Client: The site I have in mind features a phenylalanine on a strand of the cyclic diguanosine monophosphate-binding protein from Pseudomonadota. I'm starting from a 66-residue minibinder.

Target: MPTERRHFVRVAFDAPAFLATPSALIEVEVVDLSFKGALVRIASPSALRVGMHTQLSITLAVMEVGIIMTTEVAHIDGNQVGLLCRSIDLDSMTHLRRLIELQLNDPALLDREFKALVSV

Starting binder: DEEDEEAIEFLASMLKAVMKLVKKAKKNGLKKEEIKKLLAEFGKKLPPKFRPDLMKAFKRLLKRLQ

This is the structural model for those sequences.
Amino acid sequence: MPTERRHFVRVAFDAPAFLATPSALIEVEVVDLSFKGALVRIASPSALRVGMHTQLSITLAVMEVGIIMTTEVAHIDGNQVGLLCRSIDLDSMTHLRRLIELQLNDPALLDREFKALVSV
Amino acid sequence: DEEDEEAIEFLASMLKAVMKLVKKAKKNGLKKEEIKKLLAEFGKKLPPKFRPDLMKAFKRLLKRLQ
């Protein structure tokens, strides 16, 4: 019985992502991504607190940021951190919408196209 | 709060600046070792407070180069 999050893109590929905080820049693994926010995995989330303002950057092209999301820490559960989207610019919205459409219409094409976006 | 926002923006802008630097260096034909040296020189100009985090991020991004 499959359980699927309809508003999230499963990001299991090796796209570097970073969370900027007031005191640090932390590498994160994006688990799920949507217009409402993201679920990320962080090896050591000890510097984060619920309600903290942060900025999530996800690289879609090698050495170029493709999605920038201003976020708020909504929950911390072990190494998993839920980020609520506070804002996202138009370019990032366009890239995210494309990723979601590809996953909904053609998961295999999504994998190939995403690799092309992040390859140099 | 404004200081917090400035720190967040600084960190994000430095990450973006390095991505642009590396992209330009690749366009000009620099090899991975030459780009590594360029990033090390850029790193010397970073504030000591943020340098370790930024240099770690730069290493992660450099691993994606072929």

Consultant: That is target Phe18, which the binder's first and third helices both reach. Every structure and binding effect we discuss is a computed estimate, untested by experiment. Each mutant changes the binder and is compared with the reference, the best design so far.

Client: Tell me what Phe50Ile does to affinity for the target.

Consultant: It lowers predicted affinity. Phe50, in the third helix, rests against target Ser23, whereas isoleucine makes no lasting contact, perhaps for lack of reach. Contacts also shift elsewhere, with binder Arg60 leaving target Pro16 and Phe18.

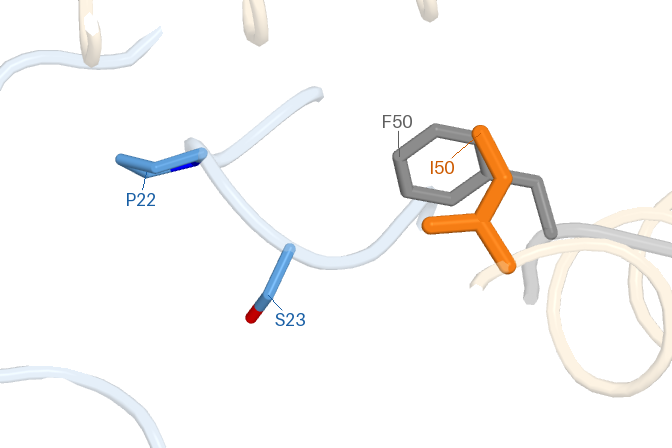
Phe50Ile near target Pro22 and Ser23, with the old side chain gray, the new one orange and target residues blue. These views use one predicted model apiece and draw its polar contacts as dashes; the text goes by what most predictions agree on, which may be fewer bonds.

Client: Can Asp4Leu be regarded as beneficial for engaging the target?

Consultant: No, it is predicted to be highly detrimental. Asp4 lies against target Pro22, and with leucine no reliable binding arrangement emerges. A negative charge often stabilizes the start of a helix, which may matter here.

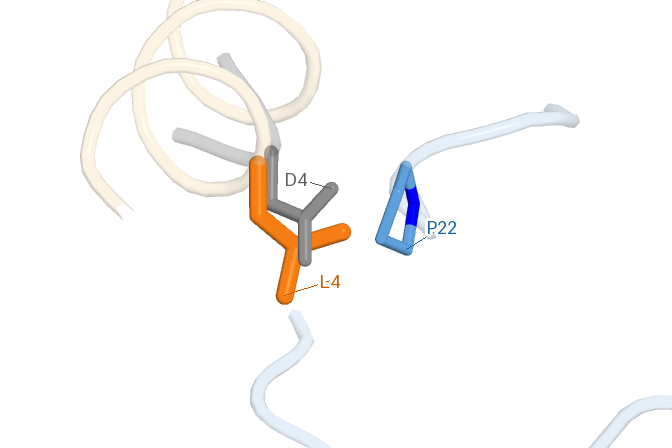
Asp4Leu beside target Pro22.

Client: True or false: with Ala7Met, the binder no longer binds as well as the reference.

Consultant: True, it is expected to bind less well. Both side chains touch target Pro22, but binder Leu11 loses target Leu25 and binder Asp53 loses target Ala24. The extra bulk may nudge the binder off that stretch.

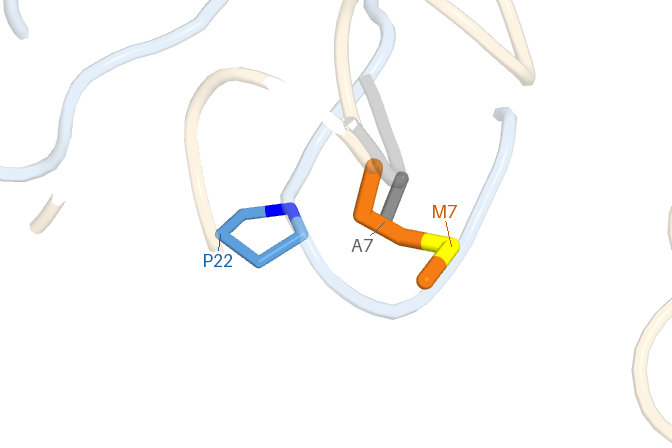
Ala7Met beside target Pro22.

Client: Explain whether Ala12Pro gains or loses affinity.

Consultant: It loses a great deal of predicted affinity. Ala12 only grazes target Gln55, yet the mutant has no dependable placement. Proline lacks a backbone NH and probably distorts the first helix.

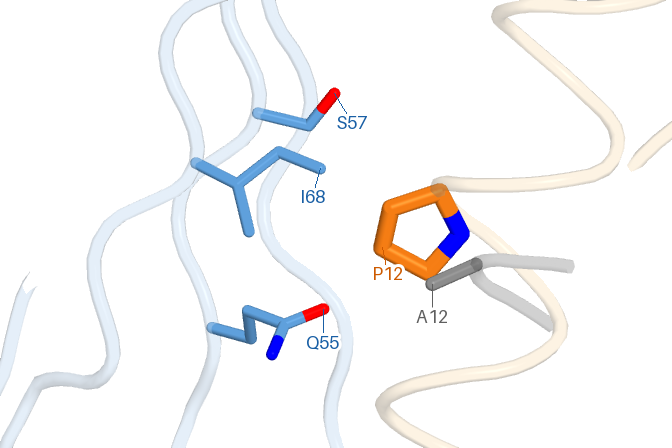
Ala12Pro near target Gln55, Ser57 and Ile68.

Client: Does Leu15Ile with Phe50Glu weaken or strengthen the association?

Consultant: It greatly weakens the modelled association. Leu15 normally meets target Phe18, and Phe50 meets target Ser23; the mutant's position is uncertain. Either the altered branching or the swap of a ring for a charge could be responsible.

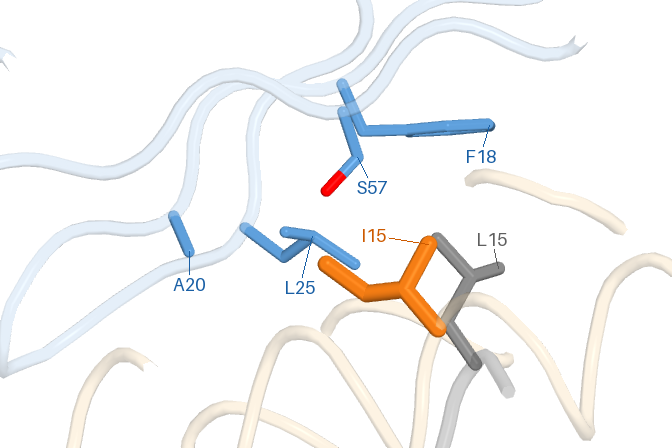
Leu15Ile near target Phe18, Ala20 and Leu25.

Client: What does Leu61Asp do to binding?

Consultant: It sharply weakens predicted binding, leaving no convincing complex. Leu61, in the third helix, covers target Pro16 and Phe18. Those nonpolar rings would offer a carboxylate little in exchange for the water it sheds.

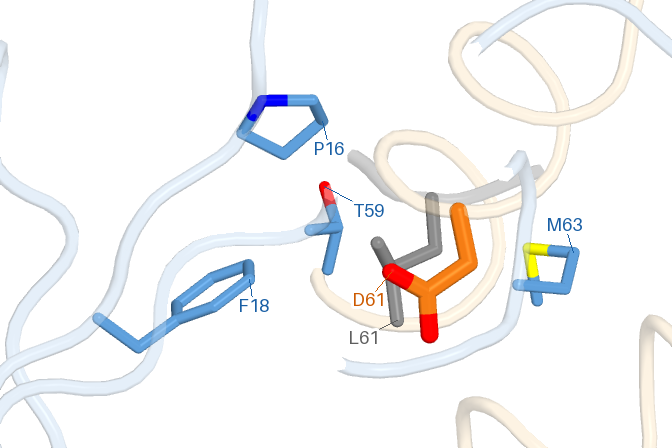
Leu61Asp, overlaid on the reference's pose, near target Pro16 and Phe18.

Client: Tell me what Ile8Ser does to affinity.

Consultant: It lowers computed affinity, and the binder's placement becomes doubtful. Ile8 nestles among target Ala20, Thr21, Pro22, His53 and Thr54. Small, polar serine probably leaves that space underfilled.

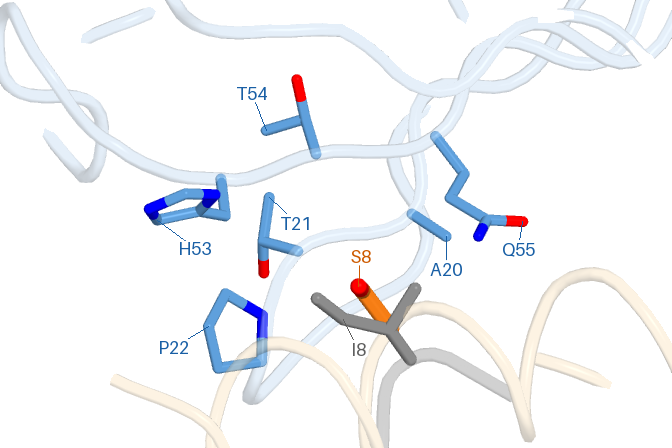
Ile8Ser among target Ala20, Thr21, Pro22, His53 and Thr54.

Client: Can Ile8Phe be regarded as beneficial?

Consultant: No, it is predicted to be severely detrimental, again without a trustworthy arrangement. The ring is hydrophobic but may be too large for the space by target Ala20 and Thr54. Taken with serine, this suggests that fit matters here.

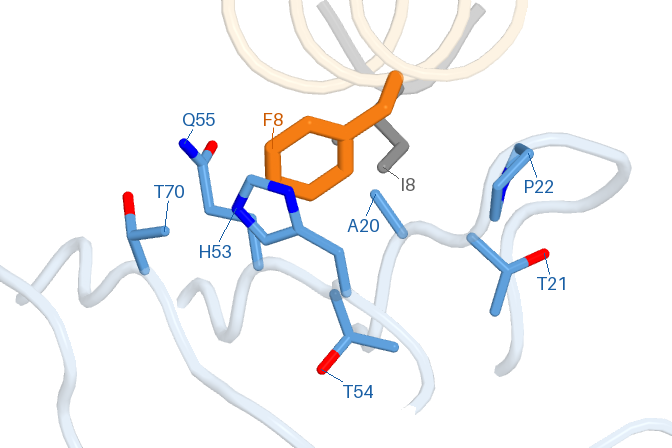
Ile8Phe among target Ala20, Pro22, His53 and Thr54.

Client: True or false: with Leu61Ile, the binder no longer binds as well as the reference.

Consultant: False, it is predicted to bind about as well. Isoleucine keeps target Phe18 and trades target Pro16 for Met63, so a similar hydrophobic side chain seems to serve. The reference retains leucine.

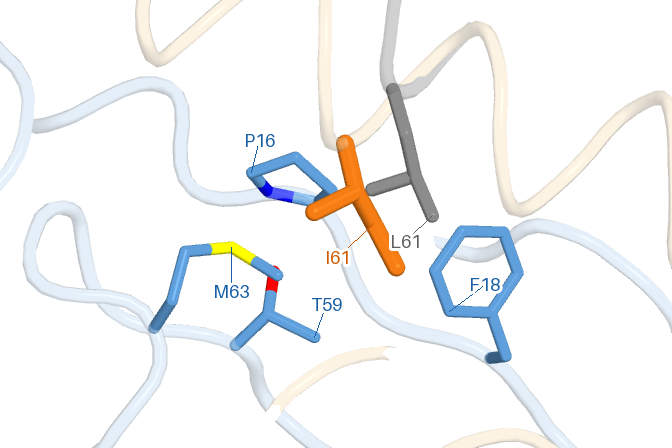
Leu61Ile near target Pro16, Phe18 and Met63.

Client: Explain whether Leu15Ile with Leu61Phe gains or loses affinity.

Consultant: It loses predicted affinity, and its binding mode is unclear. Both leucines contact target Phe18, so reshaping them together may spoil the fit around that ring. Neither mutation can be blamed individually.

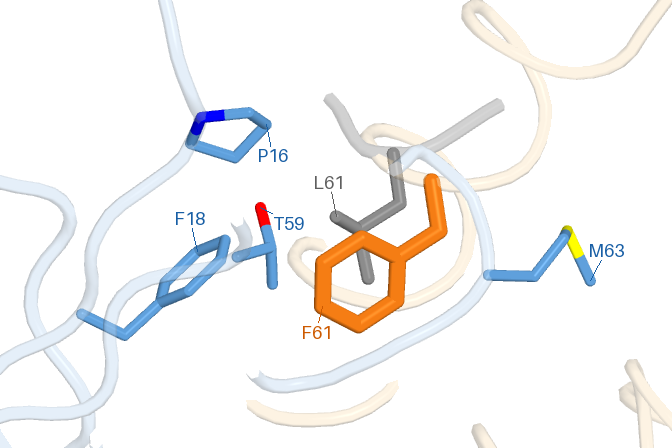
Leu61Phe near target Pro16, Phe18 and Met63.

Client: Does Leu15Tyr weaken or strengthen the association?

Consultant: It weakens it drastically in the prediction, with no settled placement. Although aromatic rings can stack, tyrosine may not fit where leucine meets target Phe18, and its hydroxyl would need a partner.

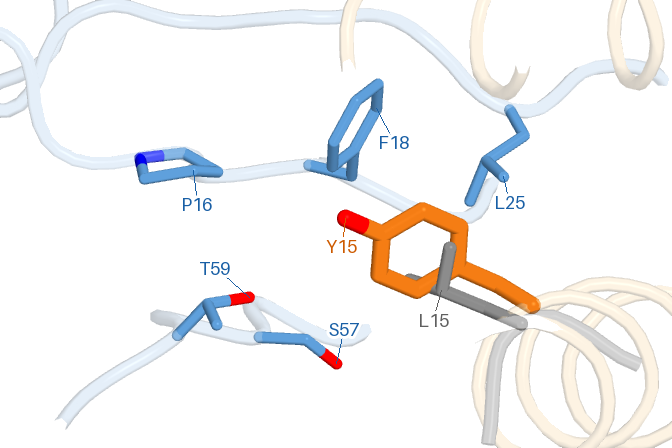
Leu15Tyr near target Phe18, Leu25 and Ser57.

Client: What does Asp4Asn with Ala7Leu do to binding?

Consultant: It greatly weakens predicted binding, and no credible complex forms. Both original residues touch target Pro22. The pair removes a charge and adds bulk there, and I can't separate those effects.

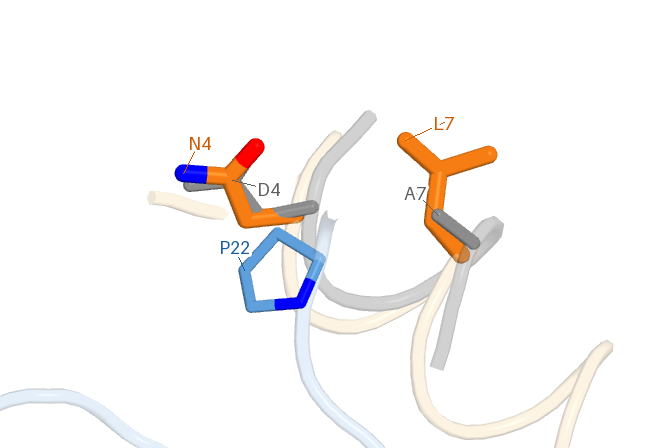
Asp4Asn and Ala7Leu beside target Pro22.

Client: Tell me what Asp4His does to affinity.

Consultant: It lowers expected affinity steeply, leaving the placement unresolved. Every replacement of Asp4 so far removes its negative charge, consistent with a role in steadying the helix. Contact with target Pro22 alone doesn't explain this sensitivity.

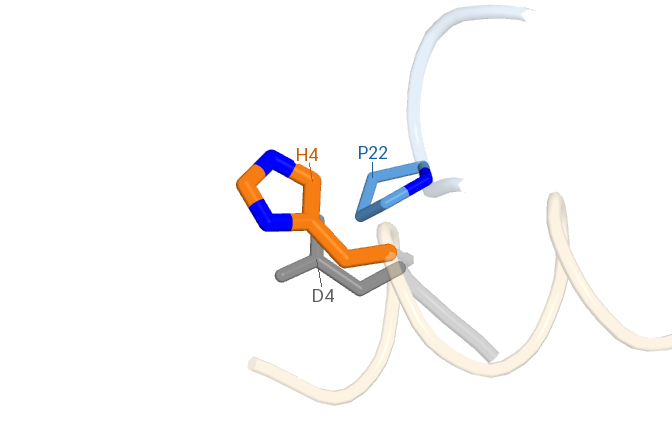
Asp4His beside target Pro22.

Client: Can Ala12Arg be regarded as beneficial?

Consultant: No, it is computed to be very detrimental, with no reliable arrangement. Arginine suits helices, so the likelier trouble is fitting a long, charged side chain where alanine just brushes target Gln55.

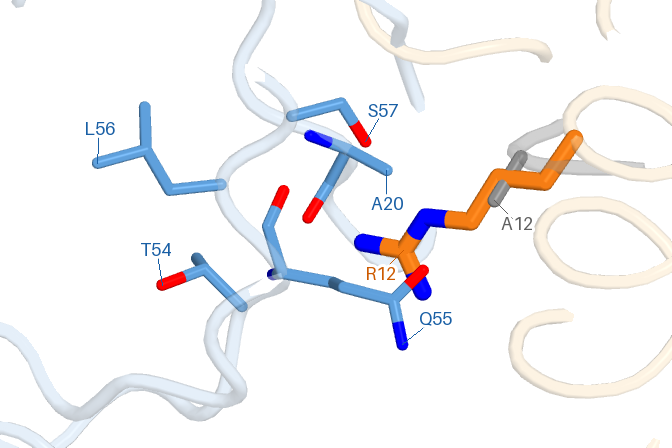
Ala12Arg, overlaid on the reference's pose, near target Ala20, Gln55 and Ser57.

Client: True or false: with Leu11Ala and Ala57Met, the binder no longer binds as well as the reference.

Consultant: True, it is predicted to bind less well. Leu11 leans on target Ala24 and Leu25, while alanine only skims target Ala20 and Leu25. Met57 keeps target Phe18 and adds Leu25, but binder Arg60 loses that phenylalanine. New contacts, including a salt bridge from binder Glu5 to target Arg86, apparently don't compensate.

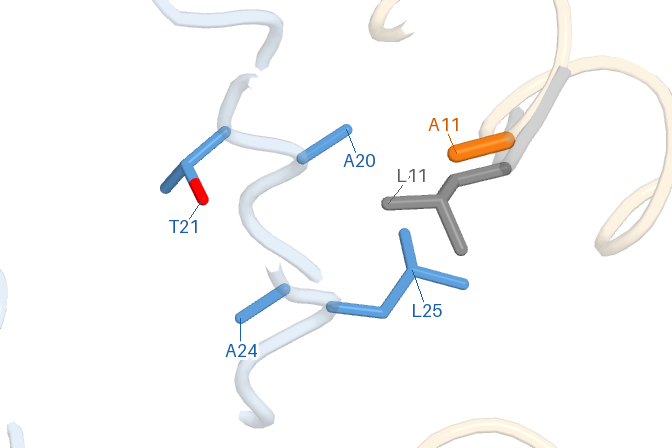
Leu11Ala near target Ala20, Ala24 and Leu25.

Client: Explain whether Leu15Lys gains or loses affinity.

Consultant: It loses much of its predicted affinity and has no clear binding mode. Replacing the leucine against target Phe18 probably forces a charge into a sheltered, nonpolar spot. The reference is still the starting design.

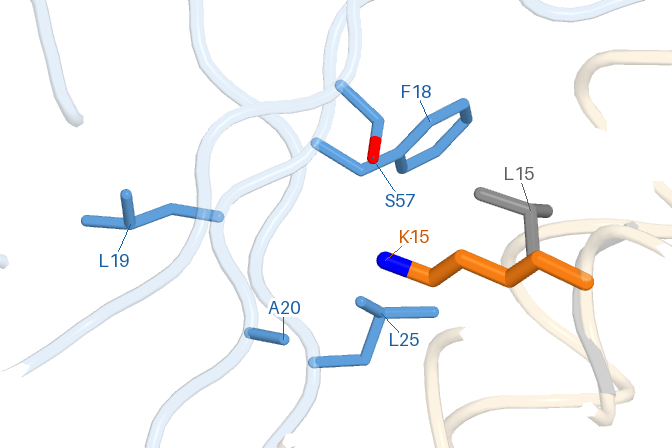
Leu15Lys, overlaid on the reference's pose, near target Phe18, Ala20 and Leu25.

Client: Does Met19Lys weaken or strengthen the association?

Consultant: It strengthens the modelled association, and this mutant becomes the reference. Met19, in the first helix, lies against target Thr59, Met63, Glu64 and Val65. Lysine keeps Met63 and hydrogen bonds to target Ser57 and Thr59, whose hydroxyls plausibly welcome its amino group. Binder Leu15 also picks up target Leu25.

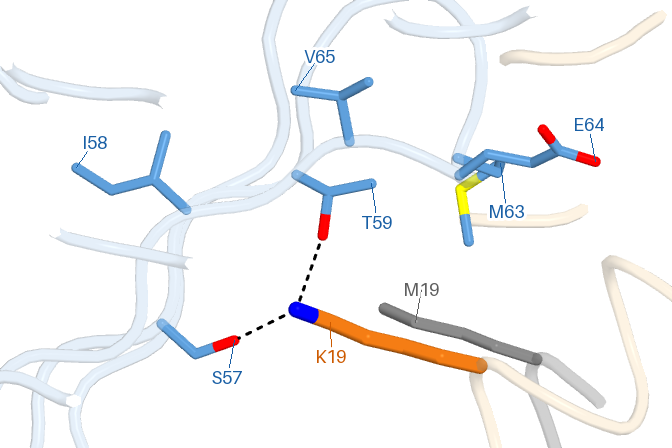
Met19Lys near target Ser57, Thr59, Met63 and Glu64.

Client: What does Leu11Arg with Val22Ile do to binding?

Consultant: It strengthens predicted binding, so both join Lys19 in the reference. Leu11 touches target Ala20, Ala24 and Leu25. Arginine lies along target Ser23, Ala24 and Leu25 and hydrogen bonds to the backbone of target Pro22 and Ser23; loop carbonyls are natural partners for its tip. Ile22 presses on target Met63, which valine scarcely reaches. Either mutation could supply the gain.

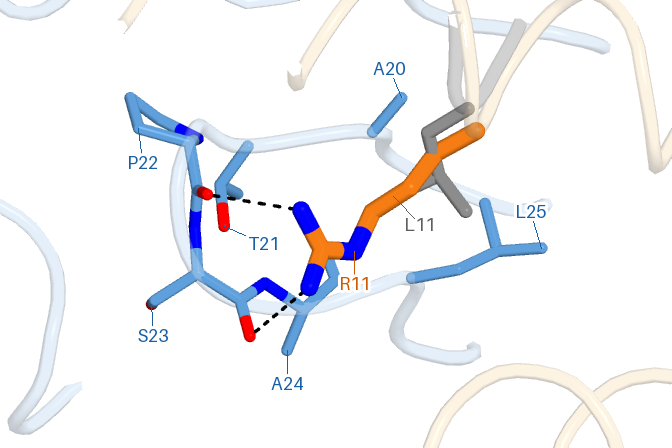
Leu11Arg along target Pro22, Ser23, Ala24 and Leu25.

Client: Tell me what Ala12Thr does to affinity.

Consultant: It raises predicted affinity and is carried forward. Alanine only brushes target Ala20 and Gln55, whereas threonine hydrogen bonds to Gln55 and sits against both it and target Ile68. Binder Lys16 also reaches Ile68, though Lys19 loses its bond to target Ser57. Threonine seems compact enough to fit where arginine may not, while keeping the backbone NH that proline lacks.

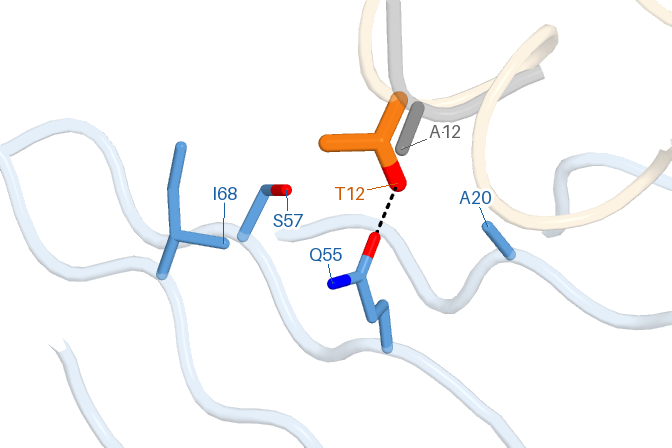
Ala12Thr near target Ala20, Gln55, Ser57 and Ile68.

Client: Which design is best overall?

Consultant: This one, carrying Leu11Arg, Ala12Thr, Met19Lys and Val22Ile. It is predicted to bind far better than the start, with a confidently modelled interface.

Final binder: DEEDEEAIEFRTSMLKAVKKLIKKAKKNGLKKEEIKKLLAEFGKKLPPKFRPDLMKAFKRLLKRLQ

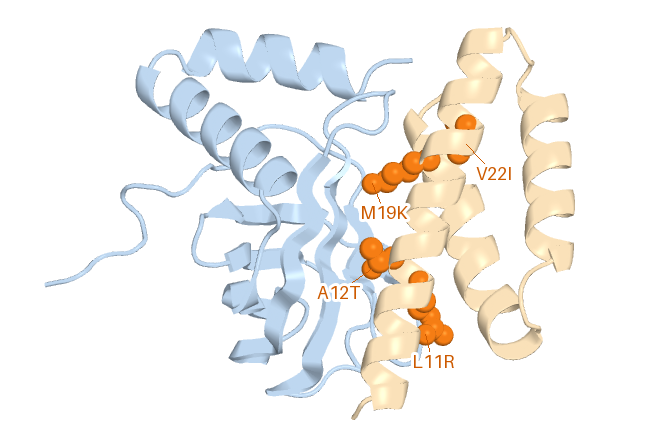
The final complex, with the target pale blue, the binder pale orange and the changed side chains as orange spheres.

Client: So what does this target want from a binder?

Consultant: The predictions favor a closely fitted hydrophobic center. On the binder, that means isoleucine at 8 beside target Ala20 and Thr54, leucine at 15 against target Phe18 and Leu25, and leucine or isoleucine at 61, also against Phe18.

Around it they favor polar side chains with partners: Thr12 for target Gln55, Lys19 for target Thr59, and Arg11 for the target's Pro22–Ser23 backbone. Arg11 is supported only together with Ile22, whose Met63 contact doesn't persist in the final model. Salt bridges run from binder Lys23 to target Glu64, and from binder Arg60 and Arg64 to target Glu27, though no mutant probes them.

The predictions also favor keeping binder Asp4, Ala7 and Phe50. They argue against charge at 15 or 61, aromatic rings at 8 or 15, shrinking 8 to serine, and proline or arginine at 12.